Student: A methionine in a loop of this HNH homing endonuclease lies against two helices of a 64-residue minibinder.

The target sequence is: MKRYCDEHPEEWKDLVYMGVEMPGYEVSSYGRIRNKKTGKIYRESVAGRSGGYAVARIRDPYGNKTSSGSRVKSLSIYIHRAKAEAFIPNVNNLPFVNHIDGNKRNHDLYNLEWVTQSENQIHALTHGLSSCYGDAHHWAKLTKDQIEEIKTLKGTGSAAKIAKIYDVNAETVRRIWIGKQRSKNIQ

The starting binder is: MSLLYMVQKAFIVDAARYQFGRSPEEAERIAERVLDRLADEGRFSDDPQELWDALTRFLEEERR

A model of the two together, with the target as the first chain:
Amino acid sequence: MKRYCDEHPEEWKDLVYMGVEMPGYEVSSYGRIRNKKTGKIYRESVAGRSGGYAVARIRDPYGNKTSSGSRVKSLSIYIHRAKAEAFIPNVNNLPFVNHIDGNKRNHDLYNLEWVTQSENQIHALTHGLSSCYGDAHHWAKLTKDQIEEIKTLKGTGSAAKIAKIYDVNAETVRRIWIGKQRSKNIQ
Amino acid sequence: MSLLYMVQKAFIVDAARYQFGRSPEEAERIAERVLDRLADEGRFSDDPQELWDALTRFLEEERR
């Protein structure tokens, strides 16, 4: 599989995150975040609300403090989004950055794309199902509309019957009925 | 103006403009109202999905 980092040297751009400039910080095409003045590279960690995204934490570049204290606030920079904002043109002003292979740790530039809300939800549903079975290609057959139709068919027939109608595995249908109707985590 | 507010507002303005077809002036007002509501509810999130959900909830209620 082709990777951006295997074909391109590392390039640095000023950090812009969710449309807001972060003065004094840069993001690289390899997903590193650095302080422009000192050259410090911020540690990549695995966290965030959904767990499993690559993040780096920076200090508020504007020096703002928490409402409850005098500490300078920090911000978690989701690396996939910072990279996409810097290096992937968003000509259609789409709101979400998706991991094409469904692996939230793989922020290689070839693995990132700008998507609509509906595309993002369909991709998450499709890859959640395929990670159970190890075959993402079969799950990619279903459109957003087909997944919604399958959800409404719960209780009308067996998963195997429904799966034949949509030309997918019965496990795909069962997973749609069980796994994708709920939030991923308890807080 | 806090950094969190700046990030939240920028996302919501762009979504209102480009995903929901609002003028720049309308998008600004919508973003301010969505964020006022989030602050009143004690919610301080920079997660794009939570901001999207807050925006769409507001727009759905506005339609009534």

What surrounds that methionine?

Tutor: It is target M18, with V20 and M22 in the same loop and P95 and F96 nearby. Structures and outcomes here are computed, not measured, with each replacement judged from a predicted interface.

Student: What does L3A/F11R/D47G do to the starting binder?

Tutor: Binder L3 rests on target M22, D60, Y62 and L75, binder F11 on target M18, R81, P95 and F96, and binder D47 pairs with target R49. Computed binding goes down sharply, and no reliable pose emerges. Lost hydrophobic packing is plausible, but the three effects cannot be separated.

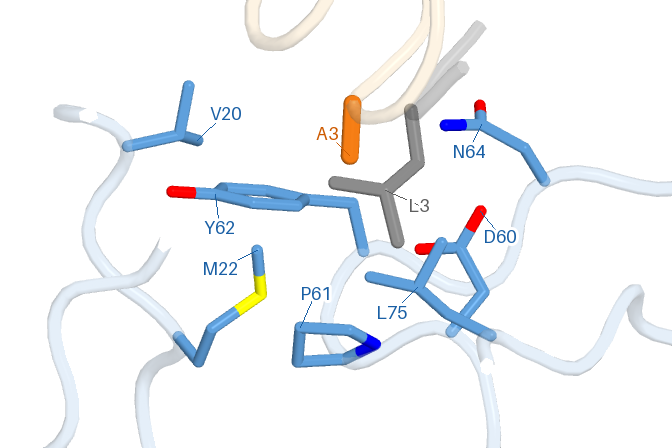
L3A laid onto the earlier pose near target M22, D60, Y62 and L75, with the old side chain gray, the new one orange and target residues blue. In every panel, a dashed line is a polar contact in that particular model; some don't hold up in repeat predictions, and the text doesn't count them.

Student: And V7I/Y18R/Q49P?

Tutor: Binder V7 touches target M18 and V20, while binder Y18 and Q49 meet target N93 and F96, respectively. The modelled interface deteriorates badly, leaving the binder's placement uncertain. Proline might disturb the third helix, though any of the replacements could be responsible.

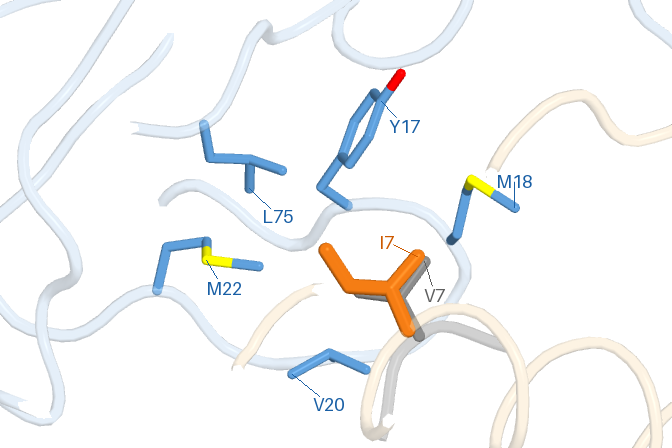
V7I beside target M18 and V20.

Student: How does V7G/E50R/L51I fare?

Tutor: Besides V7, this alters binder E50, which forms a salt bridge with target R49, and binder L51, which grazes target M18. The prediction is about level, so the start remains the working design. The bridge disappears and glycine makes little contact, but binder I51 settles against target M18 and binder S2 gains contacts, perhaps compensating.

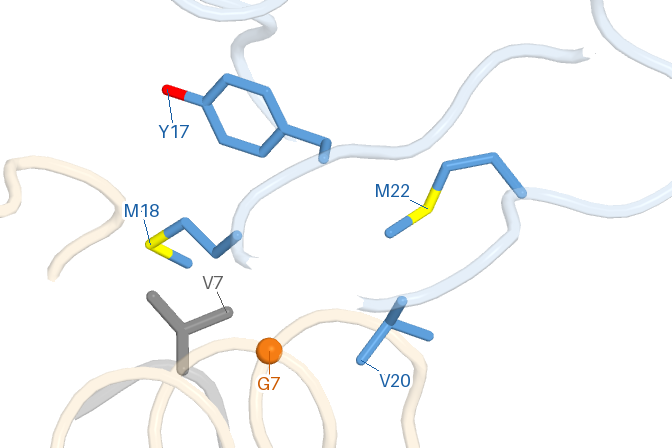
V7G near target Y17, M18 and V20.

Student: What about S45A?

Tutor: Binder S45 sits in a loop with no lasting target contact. Computed binding is essentially unchanged, and the candidate is set aside. Alanine finds no partner either, which probably explains the indifference.

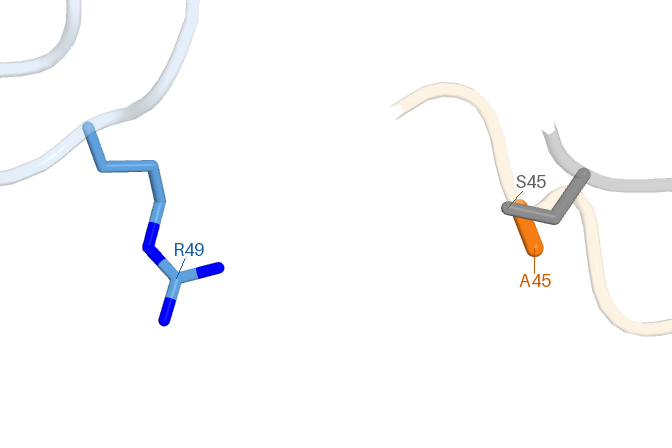
S45A with target R49.

Student: What happens with F11E/Y18E/D46P?

Tutor: Binder F11 and Y18 hold their aromatic contacts from the first helix, while binder D46, in a loop, skims target M18, L75 and S76. This candidate comes out far behind in the prediction. It adopts a different pose, where binder E11 only brushes target M18 and binder E18 has no stable partner. Carboxylates are probably poor substitutes for those rings, although the proline may contribute.

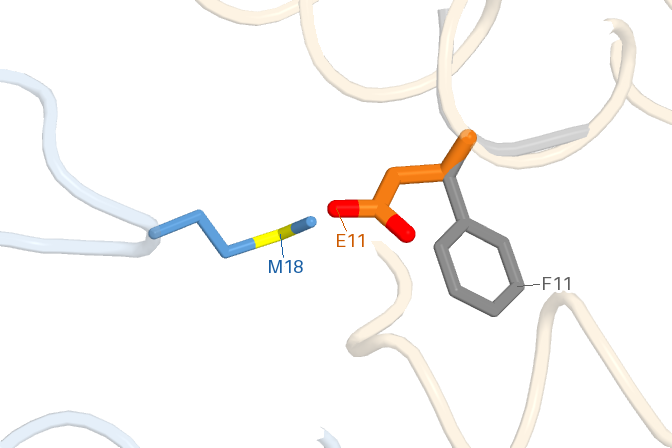
F11E near target M18, with the old binder laid onto the new pose.

Student: And W52P alone?

Tutor: Binder W52, in the third helix, covers target P95, F96 and Q117. The replacement is computed to be highly unfavorable, with no dependable pose. Proline removes a broad packing surface and a helical backbone hydrogen bond, and either loss could matter.

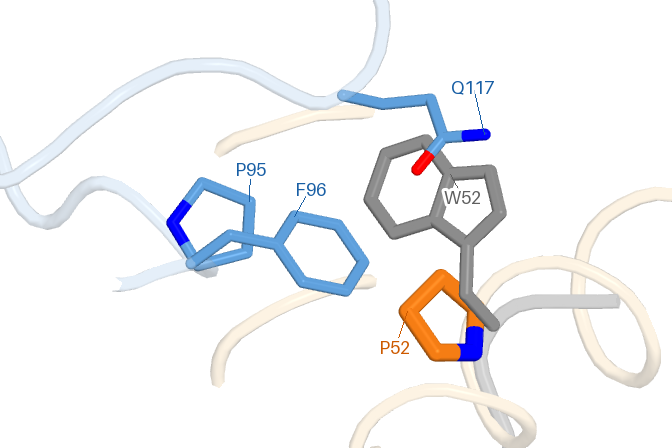
W52P laid onto the earlier pose beside target P95, F96 and Q117.

Student: What does D46N do?

Tutor: Binder D46 has only those glancing contacts with target M18, L75 and S76. Computed binding goes up, making this the working design. Asparagine lies against target L75 and hydrogen-bonds to the backbone of target S76, while binder P48 gains contact with target Y78. A neutral amide probably costs less to bury against this strand than a charged carboxylate.

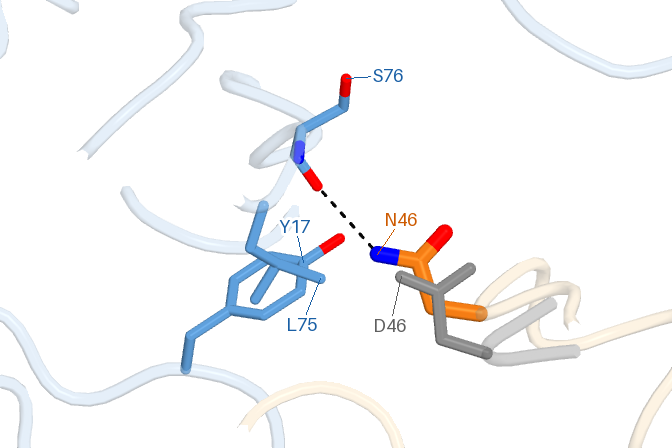
D46N beside target Y17, L75 and S76.

Student: With N46 in place, what about Y18R?

Tutor: Binder Y18 leans on target N93. The modelled interface deteriorates greatly. Arginine still reaches that residue, though binder P48 loses target Y78. The contacts hardly explain so large a drop; the position may prefer a neutral ring to a flexible, charged chain.

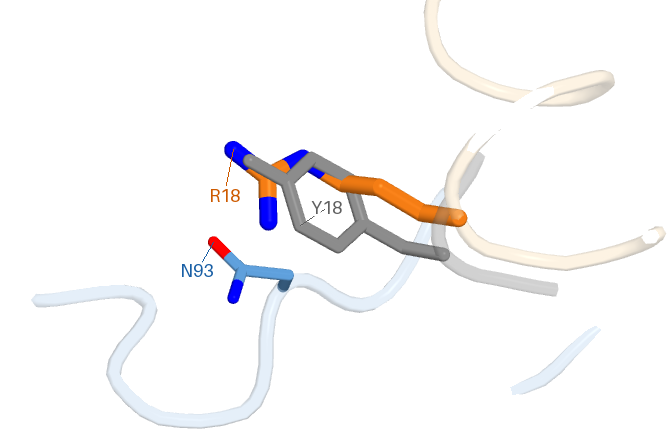
Y18R next to target N93.

Student: And A10K?

Tutor: Binder A10 scarcely reaches target M18 and V20. The prediction holds steady, so the working design keeps alanine. Lysine stretches along target G19 and V20, but the added contact brings no evident gain.

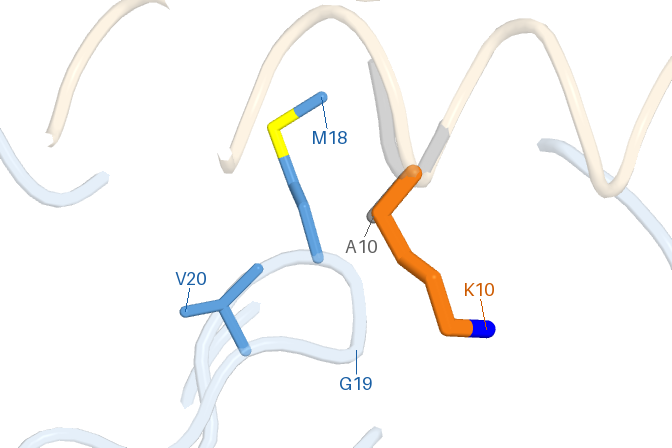
A10K alongside target M18, G19 and V20.

Student: How about L3V/N46L/Q49E?

Tutor: Binder L3 occupies the patch around target M22, binder N46 meets target L75 and S76, and binder Q49 touches target F96 and hydrogen-bonds to target Q117. Computed binding stays about the same, and nothing is carried forward. Valine keeps the patch, while glutamate shifts its hydrogen bond to target N120. Leucine retains target L75 without the backbone bond, suggesting that shedding the charge at binder position 46 matters more than that bond.

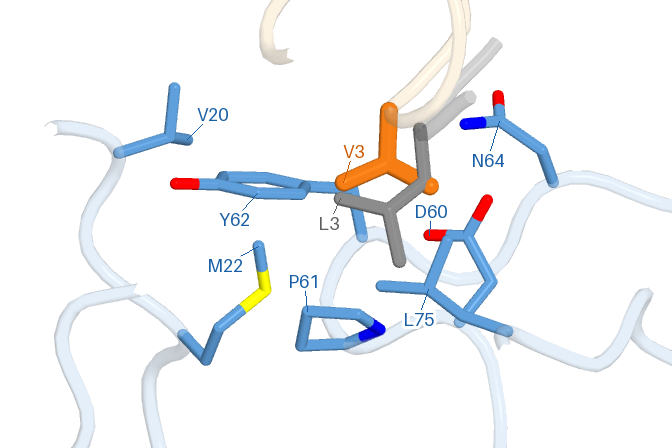
L3V among target M22, D60, Y62 and L75.

Student: What comes of S2A?

Tutor: Binder S2, just before the first helix, lightly touches target N64. The candidate comes out behind in the prediction. Alanine makes the same faint contact, so the interface offers no explanation. Serine may help cap the start of the helix.

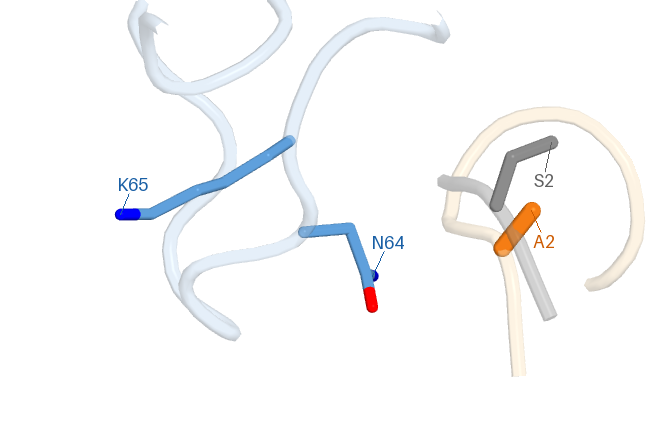
S2A near target N64 and K65.

Student: And V7A/A10K/Y18F?

Tutor: Binder V7 now contacts target M18, V20 and L75, binder A10 grazes the first two, and binder Y18 meets target N93. The modelled interface improves, and all three replacements enter the working design. Alanine keeps target M18 and V20, lysine lies along target G19 and V20, and phenylalanine preserves a ring against target N93. The backbones of binder L3 and L4 also gain hydrogen bonds to target D60. A smaller residue at position 7 may let the helix settle differently, but no single replacement can take the credit.

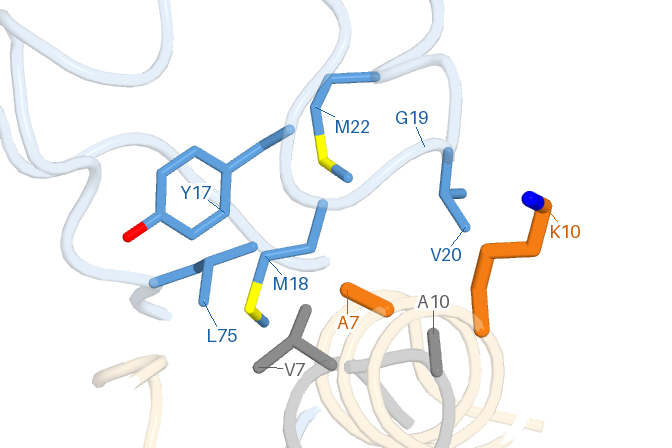
V7A and A10K beside target M18, G19, V20 and L75.

Student: What does F44M change?

Tutor: Binder F44, in a loop, rests against target K65 and T66. The replacement is computed to be roughly neutral and is not kept. Methionine makes no persistent contact, while binder D47 gains a hydrogen bond to target Y78. This ring appears dispensable.

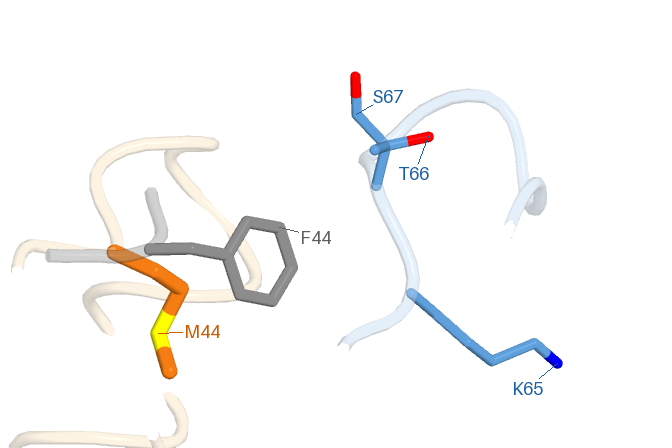
F44M near target K65, T66 and S67.

Student: How does L3T/Q8M/F11L do?

Tutor: Binder L3 now sits on target M22, P23 and D60, binder Q8 brushes target M18, and binder F11 spans target M18, R81, P95 and F96. Computed binding goes down steeply, with no trustworthy pose. Two hydrophobic contacts change together, and either might account for it.

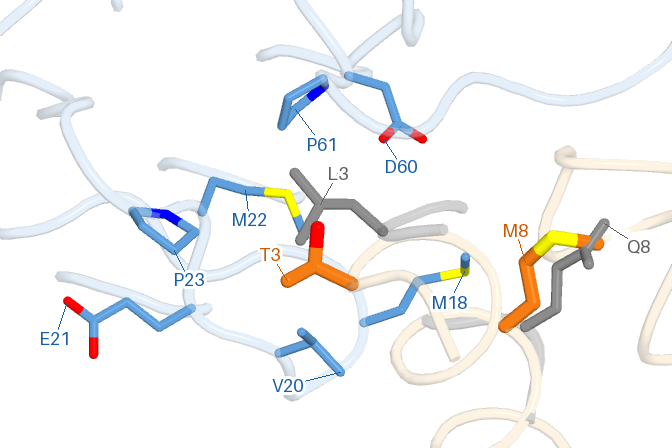
L3T and Q8M laid onto the earlier pose near target M18, M22, P23 and D60.

Student: And F11L by itself?

Tutor: Binder F11 links target M18 to the R81, P95 and F96 surface. This candidate also falls far behind in the prediction. Leucine retains only target M18, so being hydrophobic seems insufficient without the ring's reach and flat face.

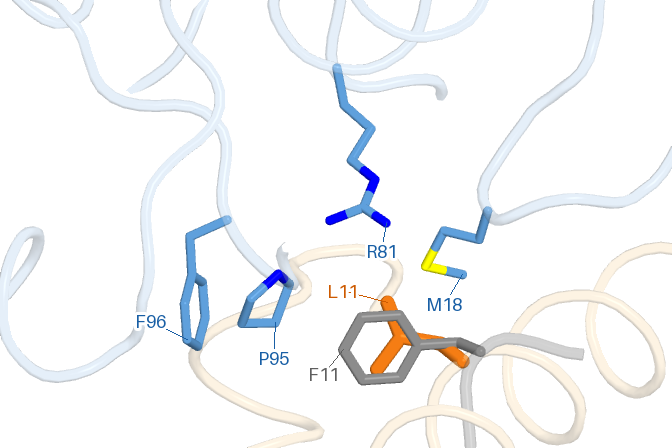
F11L with target M18, R81, P95 and F96.

Student: What about L3M?

Tutor: Binder L3 nestles against target M22, P23 and D60, with its backbone bonded to the last. The replacement is computed to be unfavorable. The pose shifts, methionine moves onto target V20 and Y62, and both backbone bonds to target D60 vanish. Since valine is tolerated in an earlier combination, a compact, branched hydrophobic residue may fit best.

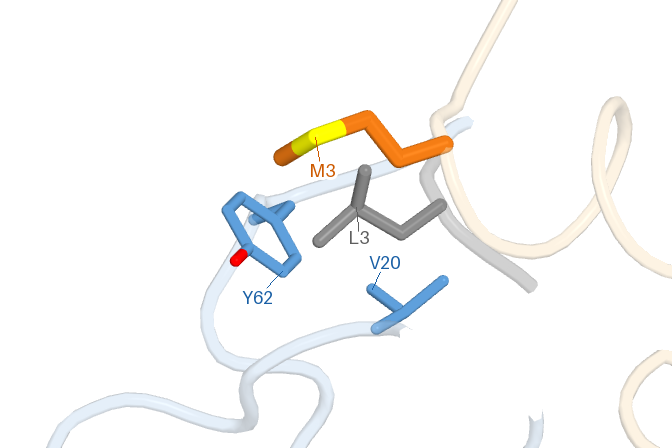
L3M near target V20 and Y62, with the old binder laid onto the new pose.

Student: And D14N/E50V/L51I?

Tutor: Binder D14 and E50 have no consistent target partner in the working design, and binder L51 touches target M18. Computed binding goes up, and all three are kept. None of the new side chains holds a target contact, although binder D47 gains a hydrogen bond to target Y78. The contacts leave the gain largely unexplained; reduced negative charge or altered packing within the binder might contribute.

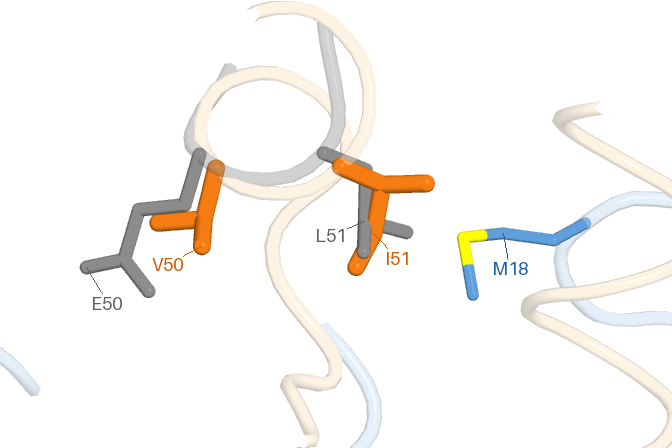
L51I and E50V with target M18.

Student: Which design is best overall?

Tutor: The one carrying V7A/A10K/D14N/Y18F/D46N/E50V/L51I, which comes out far ahead of the start in the prediction and has a confidently modelled interface.

Its sequence is: MSLLYMAQKKFIVNAARFQFGRSPEEAERIAERVLDRLADEGRFSNDPQVIWDALTRFLEEERR

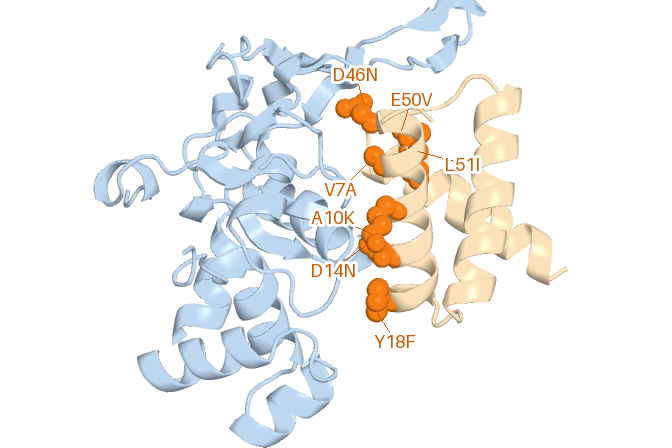
The whole final complex, with the target pale blue, the binder pale orange and side chains that differ from the start as orange spheres.

Student: So what does this target want from a binder?

Tutor: The predictions favor an aromatic center, with binder F11 against target M18, R81 and P95, and binder W52 over target P95, F96 and Q117. Binder P48 and Q49 add cover on target F96. Nearby, binder Q19 hydrogen-bonds to the backbone of target N93, and a neutral ring at binder position 18 rests on the same residue.

Along the first helix, they favor serine just ahead at position 2, a branched hydrophobic residue at 3, and a backbone placed to bond with target D60. Alanine at 7 and lysine at 10 are supported as a group with phenylalanine at 18, and the replacements at 14, 50 and 51 likewise only together. Binder position 46 does better with a neutral side chain, such as asparagine, beside the target strand at S76.

The predictions argue against shrinking or charging binder F11, and against arginine at 18, proline at 52, methionine at 3 and alanine at 2.